# Mutational analysis of a nanobody designed against excinuclease ABC subunit C

The target is bacterial excinuclease ABC subunit C.

Target sequence: MYYVYVLRSKKDGKLYTGFTENPEKRLKKHNTGEVLSTKGRGPFEIVYFEGCKNKTDALHREIYLKTSWGKRYVKNRIKNYMKIQNKLATVG

Starting nanobody, numbered sequentially along the chain: QVQLVESGGGLVQPGGRLRLSCAASGFISSILYVQWYRQSPGTERELVAAIILYGGMTDYGDSVKGRFTISRDNAKTTVYLEMNSLKPEDTATYYCSASTRDDDYWGRGTQVTVSS

Predicted starting complex, target first:
Amino acid sequence: MYYVYVLRSKKDGKLYTGFTENPEKRLKKHNTGEVLSTKGRGPFEIVYFEGCKNKTDALHREIYLKTSWGKRYVKNRIKNYMKIQNKLATVG
Amino acid sequence: QVQLVESGGGLVQPGGRLRLSCAASGFISSILYVQWYRQSPGTERELVAAIILYGGMTDYGDSVKGRFTISRDNAKTTVYLEMNSLKPEDTATYYCSASTRDDDYWGRGTQVTVSS
Repeated sequence: MYYVYVLRSKKDGKLYTGFTENPEKRLKKHNTGEVLSTKGRGPFEIVYFEGCKNKTDALHREIYLKTSWGKRYVKNRIKNYMKIQNKLATVG
Repeated sequence: QVQLVESGGGLVQPGGRLRLSCAASGFISSILYVQWYRQSPGTERELVAAIILYGGMTDYGDSVKGRFTISRDNAKTTVYLEMNSLKPEDTATYYCSASTRDDDYWGRGTQVTVSS
């Protein structure tokens, strides 16, 4: 099973898209600063993921989700989660 | 670690052609796919083309489909962007990106200018 996942940084509130065979193990690497592209942005939480059987299908999907169109798709897909996070940020 | 170097940019007239190269070095066996992005001043970076190295599946941005071709050499150390029928709208800095399971790597970019 291959996963395309989306993280939210609790530090900057911005999203990150990645590819993995093990989302829990990958999240730990992000949160320990072991991933160069996200170093300094921790801690993270997984806010969205997709799984499929074929590695090429997953990689093609990751490519799409990294585009402006794909980022818009994800933000719309998790819009209710984002509304809760924005409400918490304005109260704090 | 992966290092990327773009080359082949320059000044061409509308209707012209260019071939960009992205030479990869380091742990190149870890690369899953390569992308070309472009960015003009005052605009968002946009995906131009992508190739998934295993199997050779390609994808293109709508504005370049049919005019640009992404490919790789047999050694899989260099990825090319063949740009045909160039338009002034194609003027941008072009960046090569290589993605592994763990990280994304970027080149410094090469300038393409299409002007009469």

All structures and binding effects described here are computed predictions rather than experimental measurements.

## 1. Y33D+D103E

Combining Y33D in CDR1 with D103E in CDR3 is predicted to be severely damaging. In the starting design, binder Tyr33 lies against target Leu59, Glu62 and Ile63 and hydrogen-bonds to Glu62 and Lys66. Binder Asp103 hydrogen-bonds to the backbone of target Leu36 and Ser37.

The variant cannot be placed reliably on the target. Replacing an aromatic ring with a negative charge near target Glu62 is a plausible cause, but the mutations are not separated. The starting design remains the incumbent.

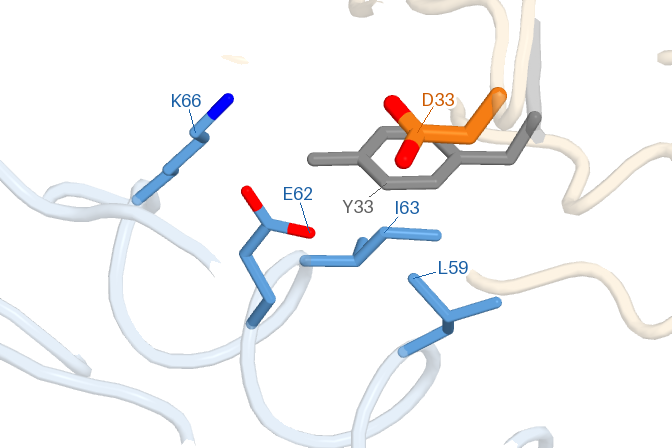
Y33D is shown with the old side chain in gray, the new one in orange, and target Leu59, Glu62, Ile63 and Lys66 in blue. These views use one predicted model apiece and draw its polar contacts as dashes; the text follows the consensus of the predictions, so the two can differ.

## 2. Q35D+A50S

Q35D+A50S sharply reduces predicted binding and is discarded. Binder Gln35 in CDR1 only grazes target Ile63, while Ala50 in CDR2 rests against it. No dependable complex emerges for the variant. Adding a carboxylate and a hydroxyl beside a hydrophobic side chain may be costly, since both would shed water without gaining a polar partner.

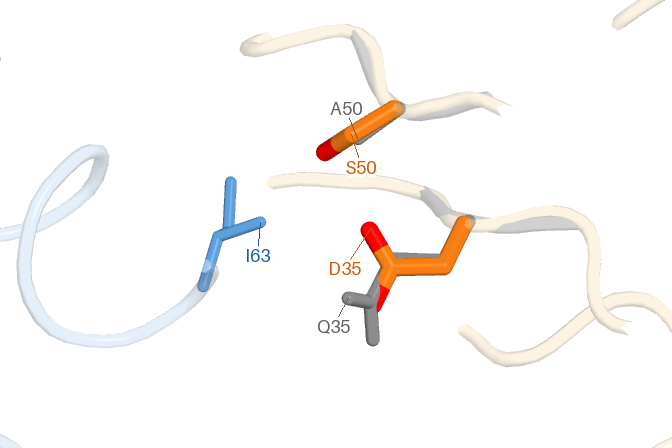
Q35D+A50S is overlaid on the incumbent's pose, beside target Ile63.

## 3. Q35W+I52W

Q35W+I52W is predicted to weaken binding greatly, leaving the incumbent in place. Binder Ile52 in CDR2 sits against a helical surface formed by target Thr56, Leu59, His60 and Ile63. The variant's binding mode is uncertain. The tryptophans may be too bulky for the space along this helix, although neither can be blamed individually.

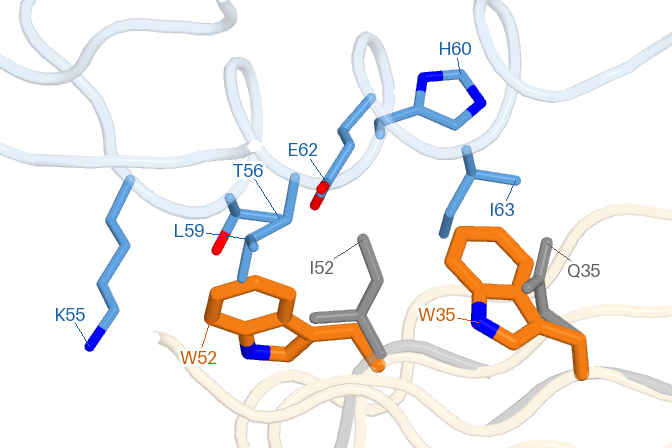
Q35W+I52W is superimposed on the incumbent's pose, with target Lys55, Thr56, Leu59, His60, Glu62 and Ile63.

## 4. Y33W+Q35E

With Y33W+Q35E, both in CDR1, predicted binding is heavily reduced, and the variant is dropped. Its contacts cannot be assigned with confidence. Tryptophan keeps binder position 33 aromatic, but it is larger than tyrosine and lacks the hydroxyl suited to target Glu62 and Lys66. Binder Glu35 could also bring an unfavorable charge near target Ile63.

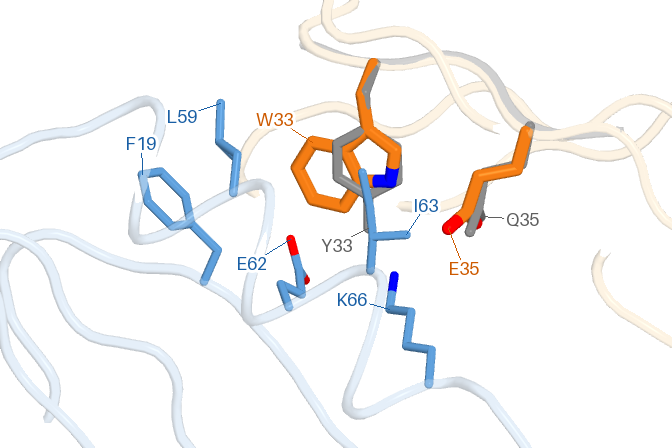
Y33W+Q35E is laid onto the incumbent's pose, with target Phe19, Leu59, Glu62, Ile63 and Lys66.

## 5. I52R

The single CDR2 mutation I52R is predicted to be highly damaging and is not kept. This change alone leaves the nanobody without a reliable placement. The likely reason is that a long, charged arginine cannot reproduce the compact hydrophobic fit of isoleucine against target Leu59, His60 and Ile63.

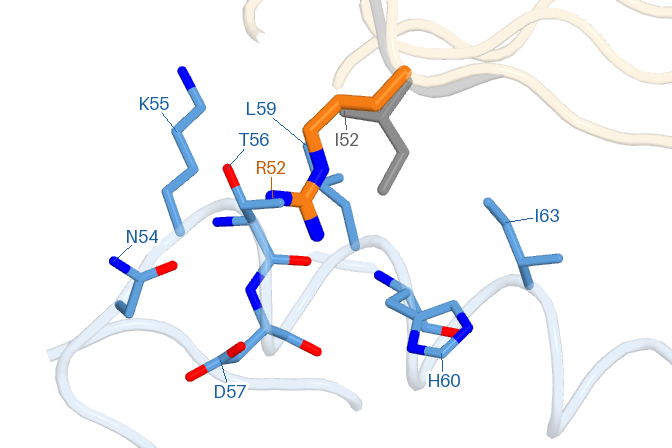
I52R is overlaid on the incumbent's pose, near target residues including Thr56, Leu59, His60 and Ile63.

## 6. S99R

S99R, in CDR3, is predicted to strengthen binding. Binder Ser99 makes only marginal contact with target Lys66, whereas Arg99 forms a salt bridge with target Glu62 and a hydrogen bond to the backbone of Phe19.

The longer side chain also brings positive charge near target Arg26 and Lys66, and binder Asp102 loses its salt bridge to Arg26. The gains apparently outweigh these costs, and the variant becomes the incumbent.

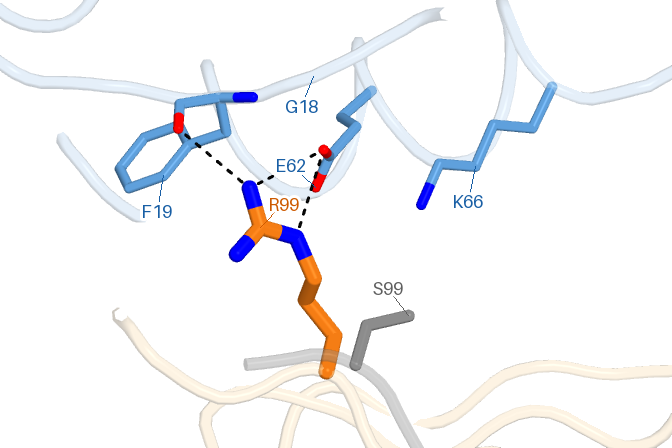
S99R is shown with target Gly18, Phe19, Glu62 and Lys66.

## 7. D59Y+R101E

D59Y+R101E is predicted to be advantageous. In CDR2, binder Asp59 hydrogen-bonds to target His60, while the replacement tyrosine lies against target Ile63 and Thr67. In CDR3, Arg101 has no stable partner, but Glu101 forms a salt bridge with target Lys55.

Binder Leu47, Arg99 and Tyr105 also gain packing against target Lys66, Phe19 and Leu36, respectively. Broader nonpolar contact and better charge pairing may both contribute. Both mutations join S99R in the incumbent.

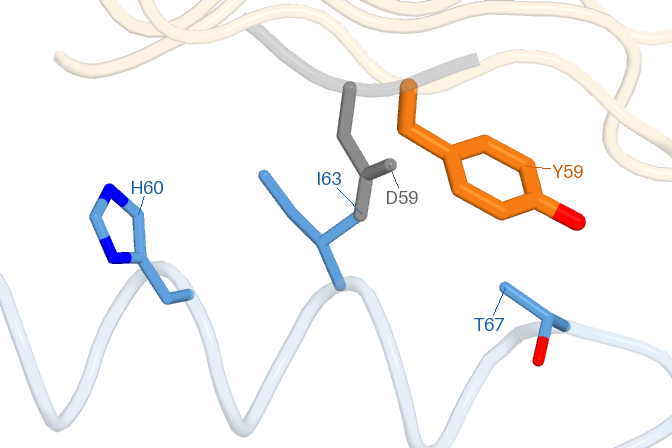
D59Y is shown with target His60, Ile63 and Thr67.

## 8. M57P+Y59D

The CDR2 pair M57P+Y59D reduces predicted binding and is set aside. Binder Pro57 retains the contact that methionine makes with target His60. Returning binder position 59 to aspartate restores the hydrogen bond to His60 but gives up packing against target Ile63 and Thr67, and binder Tyr105 loses its contact with target Leu36. The lost packing is a reasonable explanation, although a proline effect cannot be excluded.

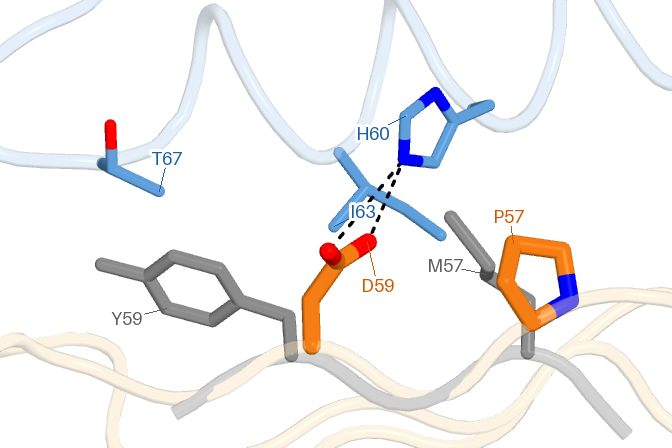
M57P+Y59D is shown beside target His60, Ile63 and Thr67.

## 9. D103H

D103H, in CDR3, is predicted to weaken binding. Binder Asp103 fits against Val35 and Leu36 in a target loop and hydrogen-bonds to the backbone of Leu36 and Ser37 and to the Ser37 side chain. Histidine merely brushes target Arg26, Glu34, Val35 and Leu36. A short carboxylate appears better matched to the loop's hydrogen-bond donors than an imidazole ring, and Asp103 stays.

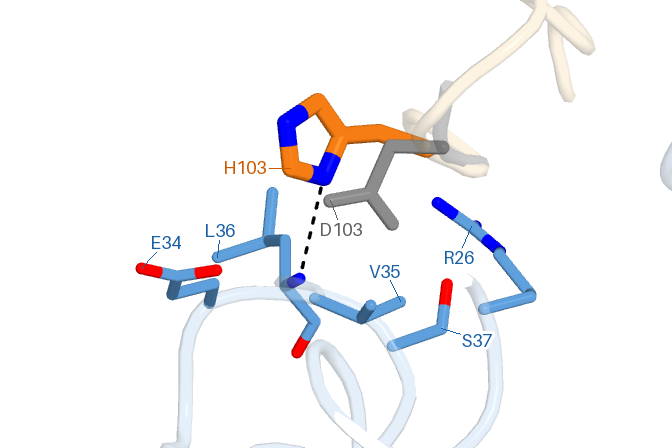
D103H is shown with target Arg26, Glu34, Val35, Leu36 and Ser37.

## 10. I52P+D102S

I52P+D102S is predicted to be damaging and is not carried forward. Binder Ile52 makes close contact with target Leu59, His60 and Ile63, whereas proline only skims His60 and Ile63. Binder Met57 also loses its packing against His60. In CDR3, Ser102 preserves the backbone hydrogen bond to target Arg26, so the contact losses lie in CDR2, where proline offers less reach and may alter the loop's shape.

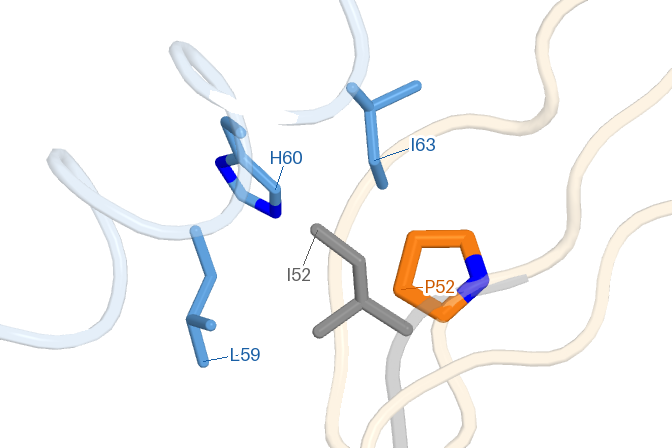
I52P is shown with target Leu59, His60 and Ile63.

## 11. D102S

With D102S alone, predicted binding is essentially unchanged. Binder residue 102 hydrogen-bonds to target Arg26 through its backbone, which probably explains why serine can stand in for aspartate. This result points to I52P as the source of the preceding loss. The incumbent keeps Asp102.

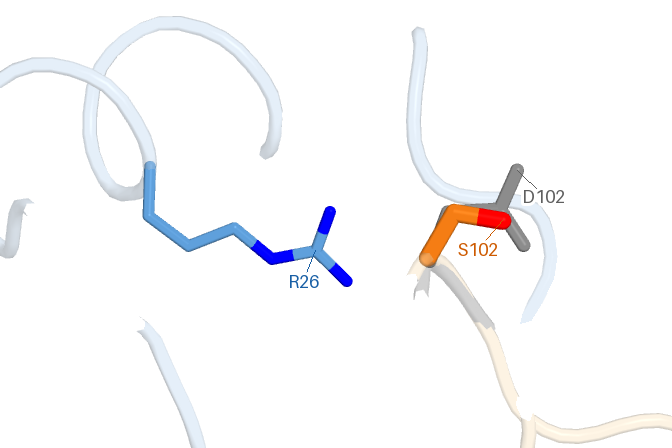
D102S is shown next to target Arg26.

## 12. Q35W+D103G

Q35W+D103G greatly reduces predicted binding and is rejected. Glycine at binder position 103 forfeits the hydrogen bonds to target Leu36 and Ser37, leaving only faint contacts nearby. Binder Trp35 just reaches target Lys66 despite its size, and binder Leu32 loses contact with target Lys55. A looser hold on the target loop would be consistent with D103H, but the tryptophan may add its own penalty.

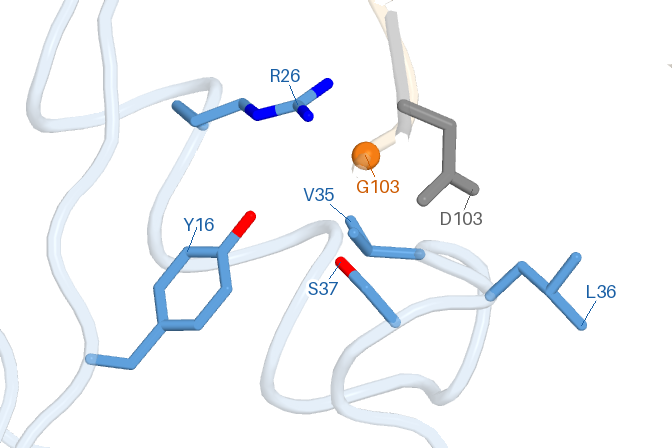
D103G is shown with target Tyr16, Arg26, Val35, Leu36 and Ser37.

## 13. Y59N+R99F

Y59N+R99F is predicted to be severely damaging, so the incumbent stands. The variant gives no trustworthy arrangement on the target. Phenylalanine cannot replace the salt bridge from binder Arg99 to target Glu62, and asparagine offers less surface than binder Tyr59 to target Ile63 and Thr67. Either loss, or both, could account for the result.

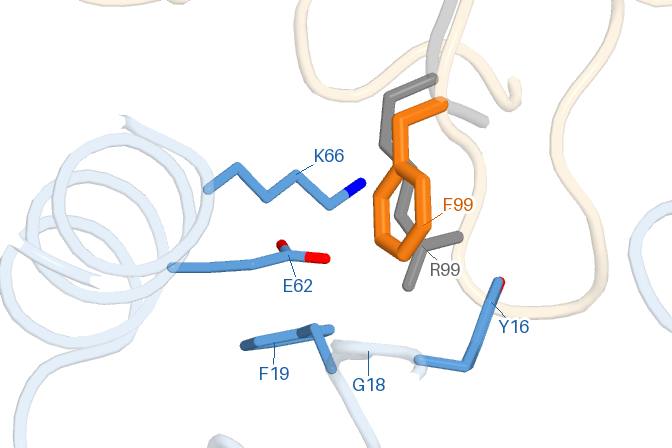
R99F is shown with target Tyr16, Gly18, Phe19, Glu62 and Lys66.

## 14. M57P+D104E

With M57P in CDR2 and D104E in CDR3, predicted binding is improved. Like aspartate, binder Glu104 hydrogen-bonds to target Tyr16 and forms a salt bridge with Lys66. Binder Pro57 has no persistent contact here, and neighboring Thr58 takes over from Met57 against target His60. Binder Tyr59 loses its contact with target Ile63.

These changes do not clearly explain the gain, though the longer glutamate might reach its partners more easily. Both mutations enter the incumbent.

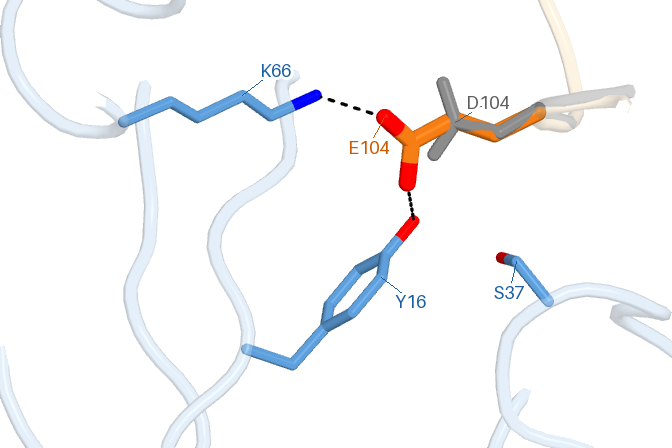
D104E is shown with target Tyr16, Ser37 and Lys66.

## 15. Y33W+Q35M

Y33W+Q35M is predicted to weaken binding sharply and is discarded. Binder Trp33 keeps tyrosine's packing and its hydrogen bond to target Glu62, but presses against target Lys66 instead of hydrogen-bonding to it. Binder Met35 makes fuller contact than glutamine with target Ile63 and Lys66, and binder Glu104 now lies near the like-charged target Glu62. The added packing apparently fails to compensate for disturbing this polar network.

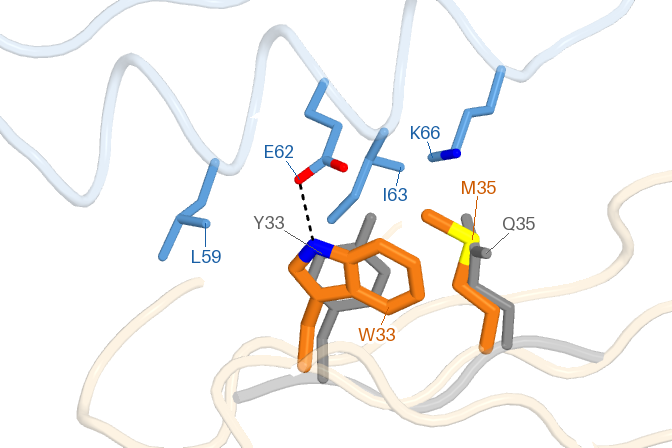
Y33W+Q35M is shown with target Leu59, Glu62, Ile63 and Lys66.

## 16. Y33H+Y59K

Y33H+Y59K is predicted to be highly damaging, and the incumbent is retained. Binder His33 still contacts target Leu59 and Ile63 and hydrogen-bonds to Glu62, but the bond to Lys66 is gone. Binder Lys59 lies against target Ile63, whereas tyrosine contacts Thr67.

Binder Ile52 regains contact with target Leu59, while binder Thr58 and Arg99 lose their packing against target His60 and Phe19, respectively. The missing Lys66 bond, shared with the preceding variant, suggests that the Tyr33 hydroxyl matters.

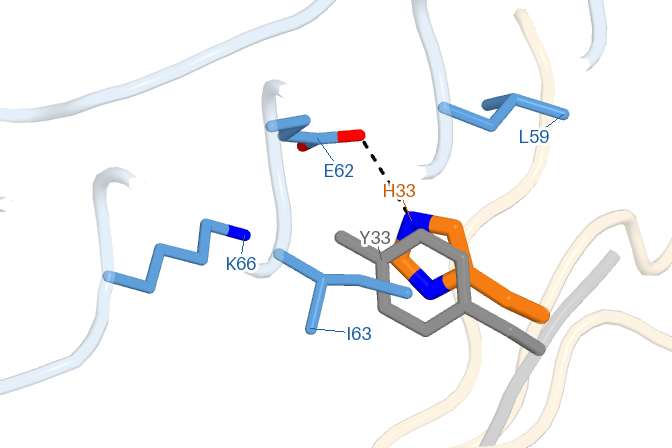
Y33H is shown with target Leu59, Glu62, Ile63 and Lys66.

## Final design and interface preferences

The best design is S99R+D59Y+R101E+M57P+D104E. Its predicted binding is greatly improved over the start, and its interface is modelled with confidence.

Final sequence: QVQLVESGGGLVQPGGRLRLSCAASGFISSILYVQWYRQSPGTERELVAAIILYGGPTYYGDSVKGRFTISRDNAKTTVYLEMNSLKPEDTATYYCSARTEDDEYWGRGTQVTVSS

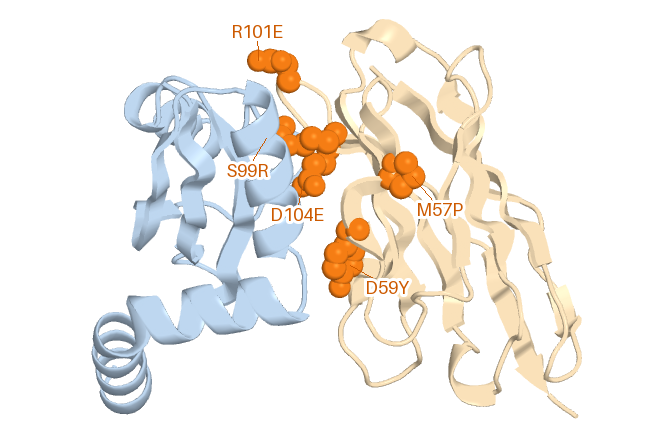
The final complex is shown with the target in pale blue, the binder in pale orange and the side chains that differ from the start as orange spheres.

Along the target helix bearing Leu59, His60 and Ile63, the predictions favor compact nonpolar side chains, most clearly binder Ile52 and possibly Ala50. They also favor binder Tyr33, which combines ring packing with hydrogen bonds to target Glu62 and Lys66, and binder Tyr59 against target Thr67.

In CDR3, the predictions favor well-placed charges: Arg99 opposite target Glu62, Glu101 opposite target Lys55, Asp103 on the target's Leu36–Ser37 loop, and Glu104 reaching target Tyr16 and Lys66. Binder position 102 acts through its backbone and tolerates serine.

Changes to avoid in the binder include arginine or proline at position 52 and loss of the short carboxylate at 103. Every variant replacing Tyr33 or Gln35 also fares much worse, even when packing increases. The preferences at binder positions 52, 99 and 103 are supported by single mutations, whereas those at 33, 35, 50, 59, 101 and 104 rest on paired mutations and are less certain.